Reading substitutions in a minibinder for D,D-heptose 1,7-bisphosphate phosphatase

The starting design is a 91-residue minibinder that lays a strand and two helices against its target, D,D-heptose 1,7-bisphosphate phosphatase from a Chloroflexota bacterium. All structures and binding outcomes here are computed predictions, and none comes from an experiment.

Target sequence: MPEARVPAVFLDRDGVINRRRPDHVKAWDEFEFLPGVLAALVTLRSMNTPVVVVTNQGVVGRGLLSAEALGRIHTRMLQTIRAAGGHVEAIYACLHAPADDCRCRKPAPALLQRASLDLGIELKASIMVGDSRSDVEAARAAGCRPVLISDSEPLDPDVVAVKDLAGAVALWRDLSAVGAASC

Starting binder sequence: GIVRVNFDTGEIIAPEINKNHNLTPLEKVQAILADLRDDLKYPKDLDRYIELVEEMIRKLPNYGLTPEEREDAIRQAREIIEEAEREKRRR

Co-folded model of the target and the binder:
């Protein structure tokens, strides 16, 4: 029987979970969790919130990293998150470079839409946390609420900005307490 | 293009992507700079973005470039920063 769809927190990887690198994360020793991320993921798990990572990894399409090596990085990331007491339901990644003109790379909504279909997620009751306008645009196109990690005021007044993932979790907690789907 | 991890039916299906290139140091740096330039197409926190490109300039000595190649890569990175600075002023 189909189950009622549930809200989730979608996370970009780079700039949200791990420190963004100008030359990409290409090995596990280049992967650095941002401060407070592991604790924030533990909080989301304690709330029974599904967490889904949606990420552009064009480093693979550009030939800088193999898909297999990306998989090993993600395995280590998930193992570390689990060891800290957090949980990530799934990772969805687009491996195409921008020049590949694919249909899945953010700002296209495909990663969010695929996760919704696979996992039974209600996108309009979910948030997408990213550090780039491509994340905001993907969220809007998918009917998901964007949350931008930024020190600056967003130019678009309907985008909520937070300083880090802990701030996004605080926002999520407030939305969940009020019943954000009341419309 | 979508790769999924951690599903109960659980197969990681990598799309057909160009695999394992033996990129020269210059080719790697040019791919990195191209990606940074493409990222500017989708504006983000521009102060954080400028800092990110400045970090790339600091990392260029680690890439095994000739002095001429490094100087050119620095010029390209500074052009990216200048474009970001212009975008910041437009806002």
């Amino acid at each position: 029987m189909p189950e009622a769809r549930v809200p989730a927190v979608f996370l970009d990887r780079d700039g949200v979970i791990n420190r963004r690198r100008p030359d990409h994360v290409k090995a596990w020793d280049e992967f650095e969790f941002l401060p407070g991320v592991l604790a924030a993921l533990v909080t989301l798990r304690s709330m029974n919130t599904p967490v889904v990572v949606v990420t552009n990894q064009g480093v693979v399409g550009r030939g800088l990293l193999s898909a297999e090596a990306l998989g090993r990085i993600h395995t280590r990331m998930l193992q570390t998150i689990r060891a800290a007491g957090g949980h990530v339901e799934a990772i969805y990644a687009c491996l195409h470079a921008p020049a590949d003109d694919c249909r899945c790379r953010k700002p296209a909504p495909a990663l969010l839409q695929r996760a919704s279909l696979d996992l039974g997620i209600e996108l309009k009751a979910s948030i997408m946390v990213g550090d780039s306008r491509s994340d905001v645009e993907a969220a809007r196109a998918a009917g998901c609420r964007p949350v931008l990690i930024s020190d600056s005021e967003p130019l678009d007044p309907d985008v909520v900005a937070v300083k880090d993932l802990a701030g996004a979790v605080a926002l999520w907690r407030d939305l969940s307490a009020v019943g954000a789907a009341s419309c | 293009g979508i790769v999924r991890v951690n599903f109960d039916t659980g197969e990681i299906i990598a799309p057909e992507i160009n695999k394992n290139h033996n990129l020269t140091p210059l080719e790697k740096v040019q791919a990195i700079l191209a990606d940074l330039r493409d990222d500017l197409k989708y504006p983000k926190d521009l102060d954080r973005y400028i800092e990110l490109v400045e970090e790339m300039i600091r990392k260029l000595p680690n890439y095994g470039l000739t002095p001429e190649e490094r100087e050119d890569a620095i010029r390209q990175a500074r052009e990216i920063i200048e474009e970001a600075e212009r975008e910041k002023r437009r806002r």

The binder's first strand pairs with the target's Ile91 and Ala93. Its helices meet the target loop from Arg19 to His24 and nearby Arg62, while the loop between them reaches target Ser132 and Arg133. Each round is compared with the incumbent, the best design so far.

1. Does asparagine in place of Phe7, a binder loop residue with no lasting target contact, disrupt association? No, predicted association is essentially unaffected. Asn7 hydrogen-bonds to the backbone of target Glu89 and touches Ala90, apparently for little net gain.

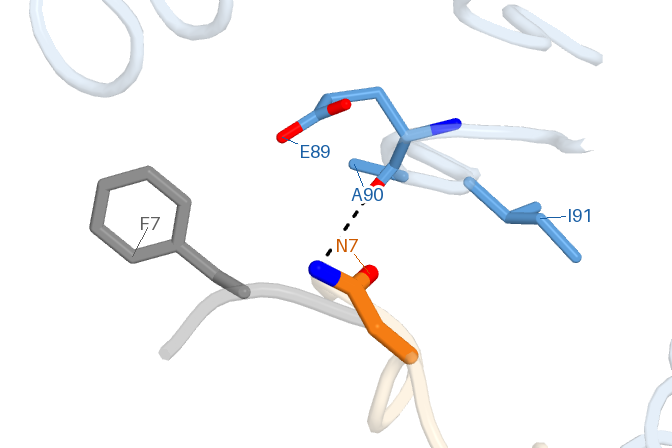
Asparagine (orange) in place of Phe7 (gray), with target Glu89, Ala90 and Ile91 in blue. These views use one predicted model apiece and draw its polar contacts as dashes; the text goes by what most predictions agree on, which may be fewer bonds.

2. Binder Arg4, on the first strand, hydrogen-bonds to target Tyr92 and forms a salt bridge with Asp118. Does lysine in its place hurt or help? Neither, by prediction. Lysine rests against Tyr92 without either polar link, suggesting that those links are dispensable here.

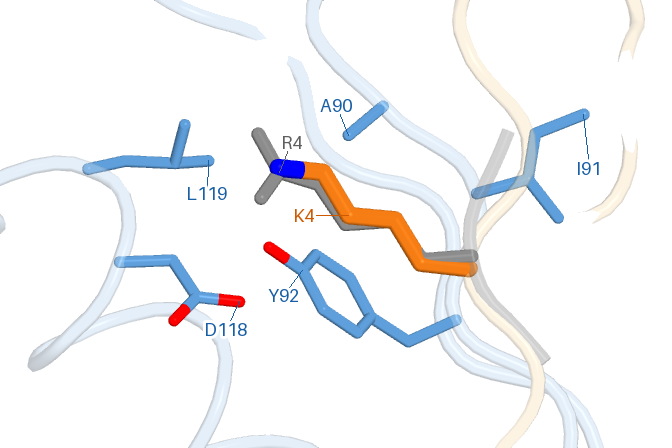
Lysine in place of Arg4, with target Tyr92 and Asp118.

3. Binder Val3 pairs backbones with target Ala93 and touches Leu95. Does lysine in its place favour binding or disfavour it? Neither, the model suggests. Lys3 holds no lasting contact, so valine may have been contributing little.

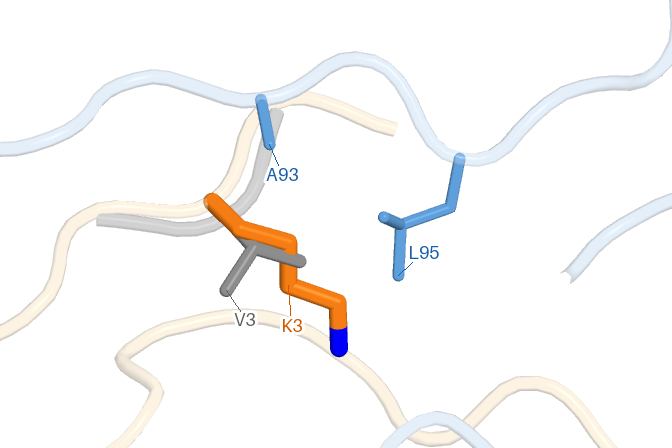
Lysine in place of Val3, with target Ala93 and Leu95.

4. Does glutamate in place of Lys44, a binder loop residue touching target Ser132, tighten or loosen the modelled complex? It tightens it, and this variant becomes the incumbent. Glu44 lies against target Arg133, Leu148 and Leu155 and hydrogen-bonds to the Leu155 backbone, while binder Pro43 loses its hold on Arg133. An acid plausibly suits the surroundings of that arginine better than another positive charge.

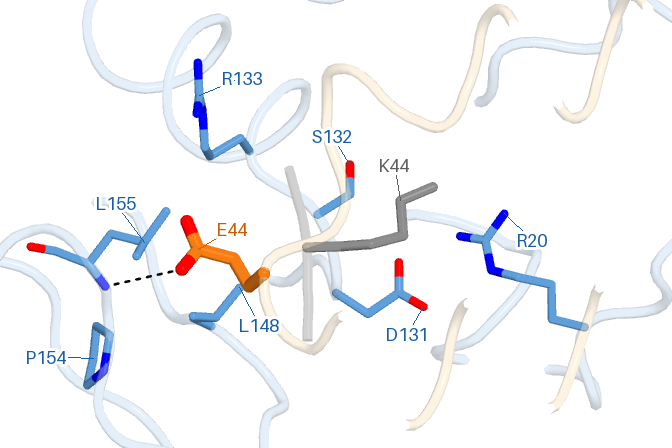
Glutamate in place of Lys44, with target Ser132, Arg133, Leu148 and Leu155.

5. Binder Val5 now grazes target Ile91, and Lys59, on the second helix, touches target Pro22 and Asp23. What is the expected effect of leucine in place of Val5 with arginine in place of Lys59? Essentially none. Leu5 meets target His74 and pairs with Ile91, while Arg59 leaves Pro22 and Asp23. The changes may offset each other, or both may be minor.

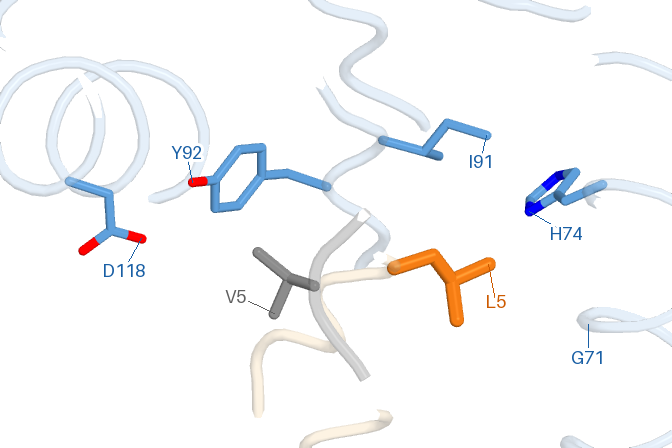
Leucine in place of Val5, with target His74 and Ile91.

6. Does arginine in place of Ile2, near the binder's amino terminus and currently without a stable partner, disrupt association? No, computed association stays about the same. The binder shifts its position, but Arg2 finds no partner either.

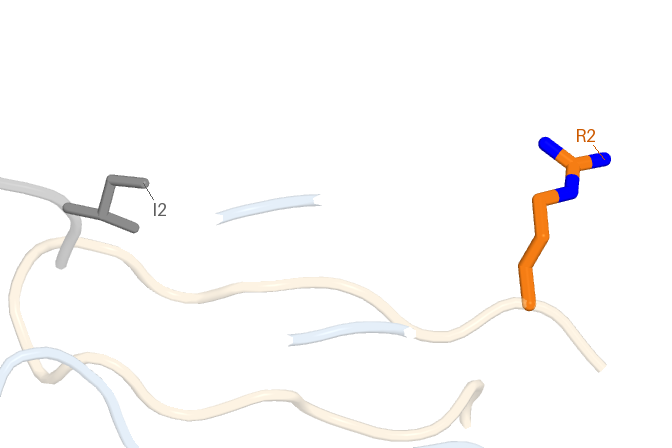
Arginine in place of Ile2, with no target residue near enough to show.

7. Does aspartate in place of Lys59, which touches target Pro22 and Asp23 near the positive Arg21, hurt or help? It hurts predicted binding. Asp59 sits close to the target's negative Asp23. Repulsion is the likely cause, since the variant with arginine here gives up the same contacts without a net penalty.

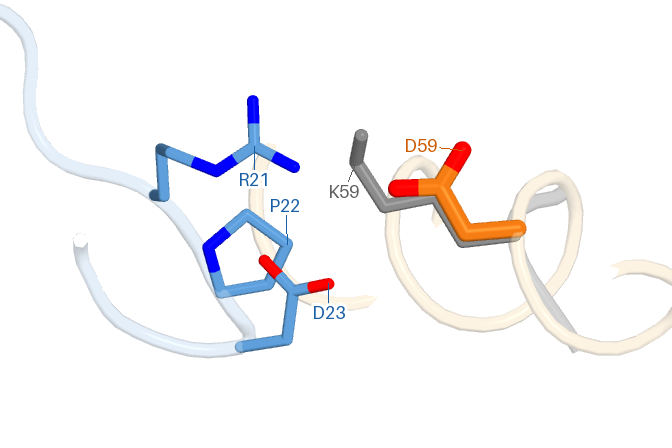
Aspartate in place of Lys59, with target Arg21, Pro22 and Asp23.

8. Tyr42 ends the binder's first helix, contacting target Pro107, Arg133 and Ser134, with a backbone hydrogen bond to Arg133. Does glutamine in its place favour binding or disfavour it? Neither, in the prediction. Gln42 only brushes target Ser132, but binder Asp45 regains a hydrogen bond to the backbone of target Asp151, which may compensate.

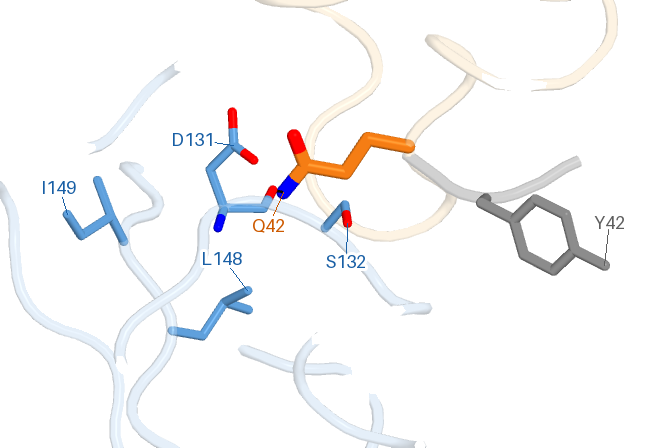
Glutamine in place of Tyr42, with target Asp131, Ser132 and Leu148.

9. On the binder's first helix, Asp35 bonds to target His24 and Arg62, while Lys41 skims target Arg133. What should we expect from glutamate in place of Asp35 with arginine in place of Lys41? Little change in predicted binding. Glu35 keeps the Arg62 salt bridge and adds one to target Arg105 but loses the His24 hydrogen bond, perhaps an even trade. Arg41 settles on no target residue.

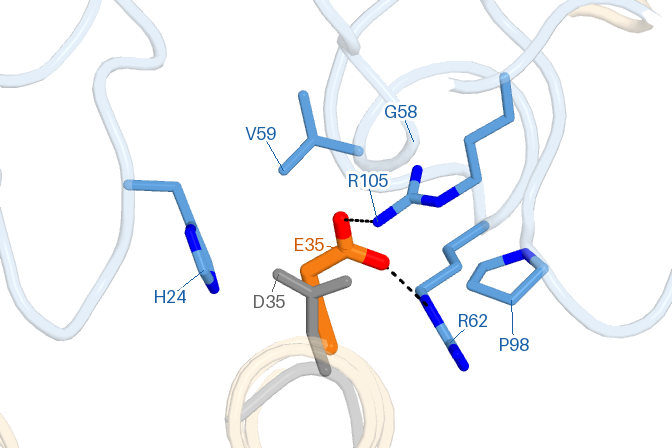
Glutamate in place of Asp35, with target His24, Arg62 and Arg105.

10. Does valine in place of Leu36, which reaches from the binder's first helix to target Pro22, tighten or loosen the modelled complex? It loosens it greatly. Val36 scarcely reaches the proline. The shorter side chain probably leaves a hydrophobic gap, and its branching next to the backbone also suits a helix less well.

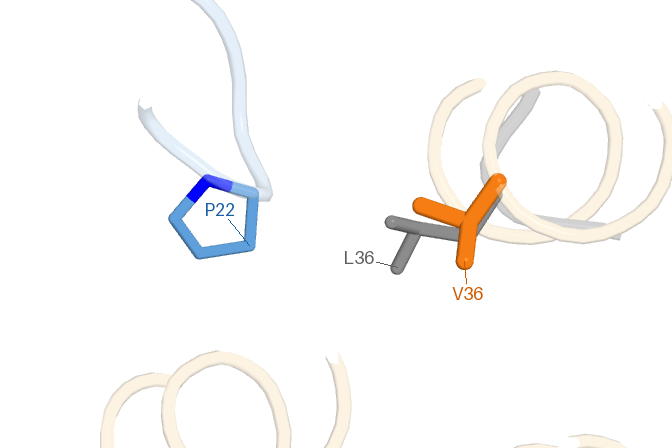
Valine in place of Leu36, with target Pro22.

11. What is the expected effect of asparagine in place of Arg48, a residue of the binder's second helix that now lacks a stable contact? No appreciable effect. Asn48 hydrogen-bonds to target Asp151, but such a bond may do little more than replace one with water.

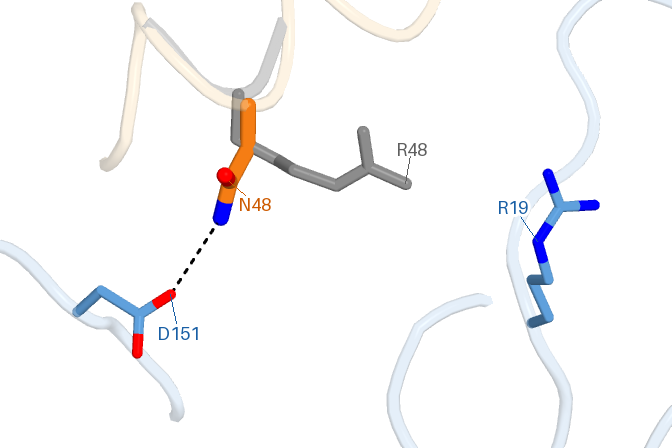
Asparagine in place of Arg48, with target Arg19 and Asp151.

12. Does glycine in place of binder Phe7, still without a regular target partner, disrupt association? No, predicted association is much the same. Gly7 forms a backbone hydrogen bond with target Glu89, and the ring seems unnecessary in this setting.

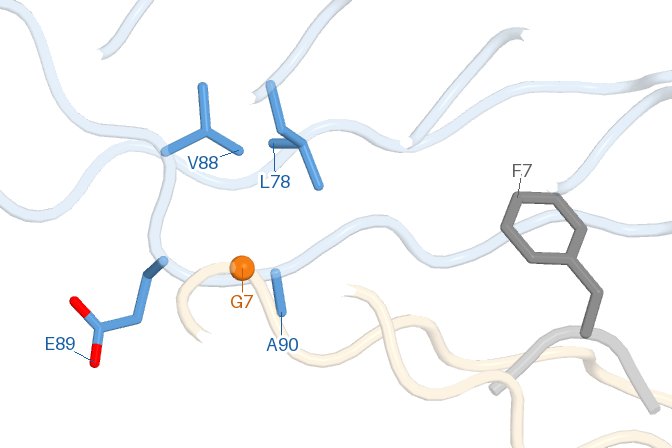
Glycine in place of Phe7, with target Leu78, Val88 and Glu89.

13. Does tyrosine in place of the binder's unengaged Ile2 hurt or help? Neither, according to the model. Tyr2 leans on target Leu111 and Arg114 and hydrogen-bonds to the latter. The added contacts leave the flat outcome unexplained.

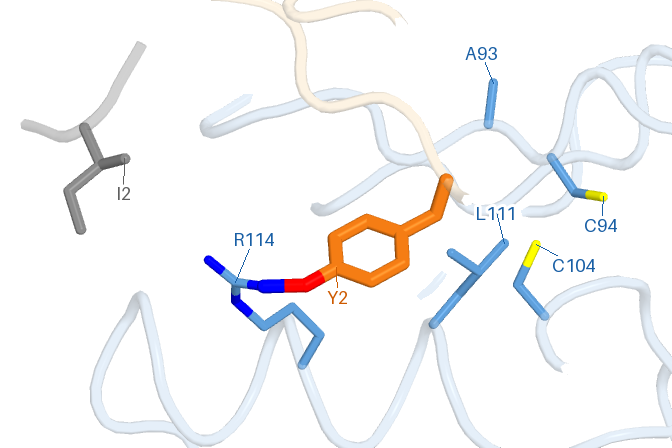
Tyrosine in place of Ile2, with target Leu111 and Arg114.

14. Does threonine in place of binder Tyr42, whose partners remain target Pro107, Arg133 and Ser134, favour binding or disfavour it? It is predicted to disfavour it. Thr42 keeps only the backbone bond to Arg133. Losing the ring cannot be the whole reason, because glutamine is tolerated; threonine's branched shape may fit this helix end poorly.

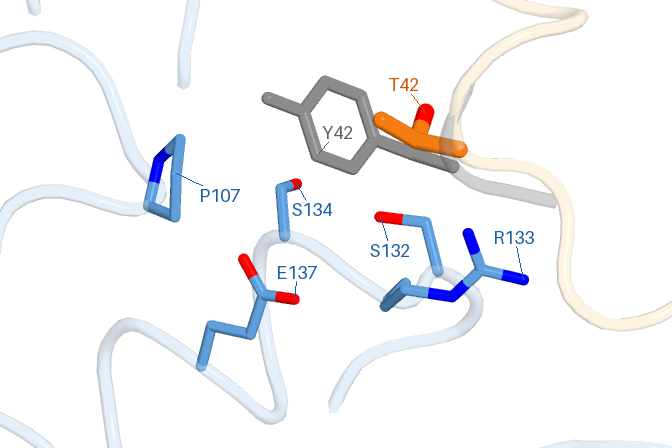
Threonine in place of Tyr42, with target Pro107, Arg133 and Ser134.

15. Does tyrosine in place of Val3, a binder strand residue with no persistent contact in the incumbent, tighten or loosen the modelled complex? It tightens it, and Tyr3 joins Glu44 in the new incumbent. Tyr3 nestles among target Leu70, His74, Ala93 and Leu95, hydrogen-bonds to His74 and restores backbone pairing with Ala93. The ring likely anchors the strand by covering a surface that neither valine nor lysine fills.

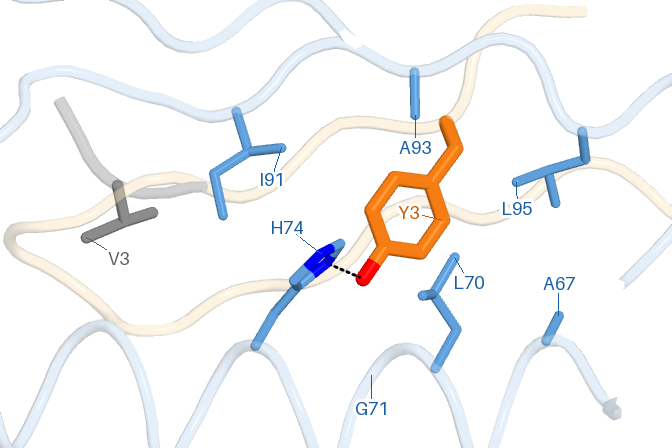
Tyrosine in place of Val3, with target Leu70, His74, Ala93 and Leu95.

16. On the binder's helices, Ala31 touches target Arg62 and Leu64, while Glu55 touches target Pro22 and forms a salt bridge with Arg19. What is expected of aspartate in place of Ala31 with threonine in place of Glu55? Binding is expected to diminish. Asp31 gains a salt bridge with Arg62 but leaves Leu64, and Thr55 keeps Pro22 but loses Arg19. Either loss could be responsible.

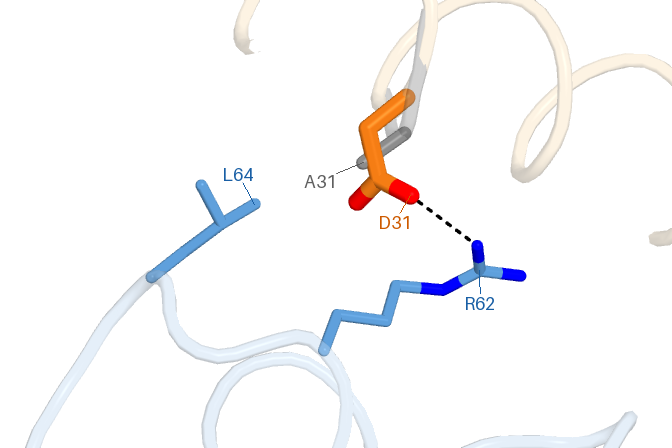
Aspartate in place of Ala31, with target Arg62 and Leu64.

17. Binder Arg4 now lies against target Tyr92 and Arg114, and Ala34, on the first helix, grazes target Arg62. Does aspartate in place of both Arg4 and Ala34 disrupt association? Yes, predicted association weakens. Asp4 has no lasting contact, its neighbours Ile2 and Tyr3 lose some of theirs, and Asp34 still hardly reaches Arg62. A less settled strand is a plausible cause, though neither substitution is tested alone.

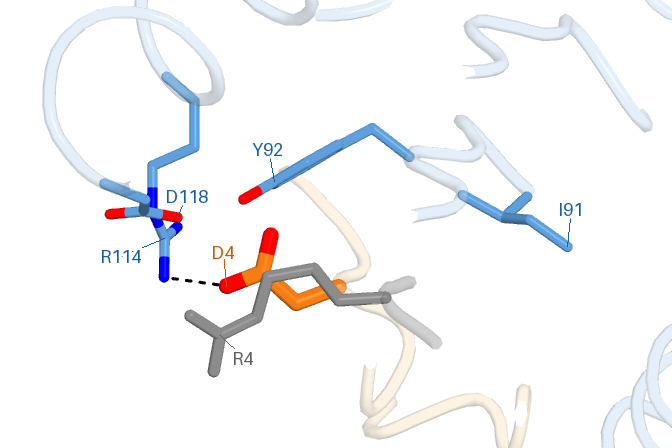
Aspartate in place of Arg4, with target Tyr92, Arg114 and Asp118.

18. Binder Phe7 now contacts target Leu78, Arg82 and His87 through Glu89, while Pro43, between the helices, brushes target Arg133. Does glycine in place of Phe7 with alanine in place of Pro43 favour binding or disfavour it? The pair favours predicted binding, and both are kept. Gly7 retains the backbone hydrogen bonds to Arg82 and Glu89 without the ring's contacts, and Ala43 still only brushes Arg133, so the contacts do not explain the gain. Freer loops might help. Glycine alone is neutral in round 12, but that design lacks Tyr3, so neither substitution can take the credit.

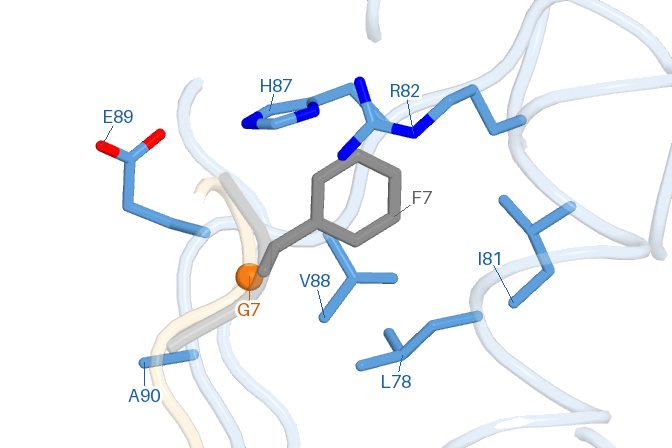
Glycine in place of Phe7, with target Leu78, Arg82 and Glu89.

The best design overall comes from round 18 and carries Tyr3, Gly7, Ala43 and Glu44. It is predicted to bind far better than the start, and its interface is modelled with confidence.

Final binder sequence: GIYRVNGDTGEIIAPEINKNHNLTPLEKVQAILADLRDDLKYAEDLDRYIELVEEMIRKLPNYGLTPEEREDAIRQAREIIEEAEREKRRR

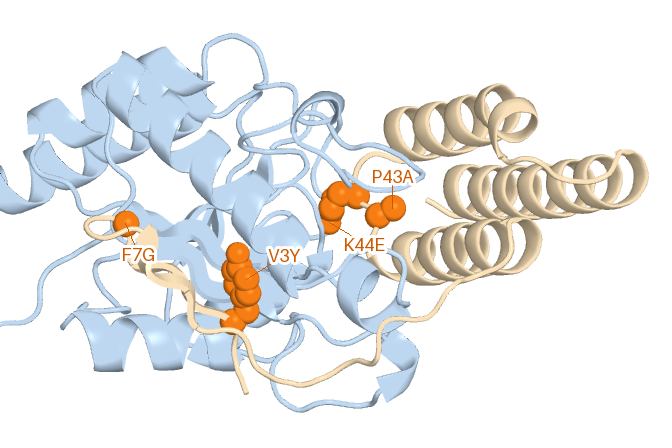
The final complex, with the target pale blue, the binder pale orange and the side chains that differ from the start as orange spheres.

What does this target want from a binder? The predictions favour a strand paired with target Ile91 and Ala93, with tyrosine at binder position 3 reaching target Leu70 and His74, and a long, positive side chain at position 4 against target Tyr92. On the helices, they favour leucine at 36 against target Pro22 and accept either acid at 35 beside target Arg62. In the loops, they favour glutamate at 44 near target Arg133, and glycine at 7 together with alanine at 43.

They disfavour valine at binder position 36 most strongly, and also threonine at 42 and aspartate at 59 beside target Asp23. Aspartate at 31 with threonine at 55, and aspartates at both 4 and 34, are disfavoured as pairs. Extra contacts at positions 2 and 48 leave predicted binding about the same, so a new hydrogen bond alone is weak evidence of a better design.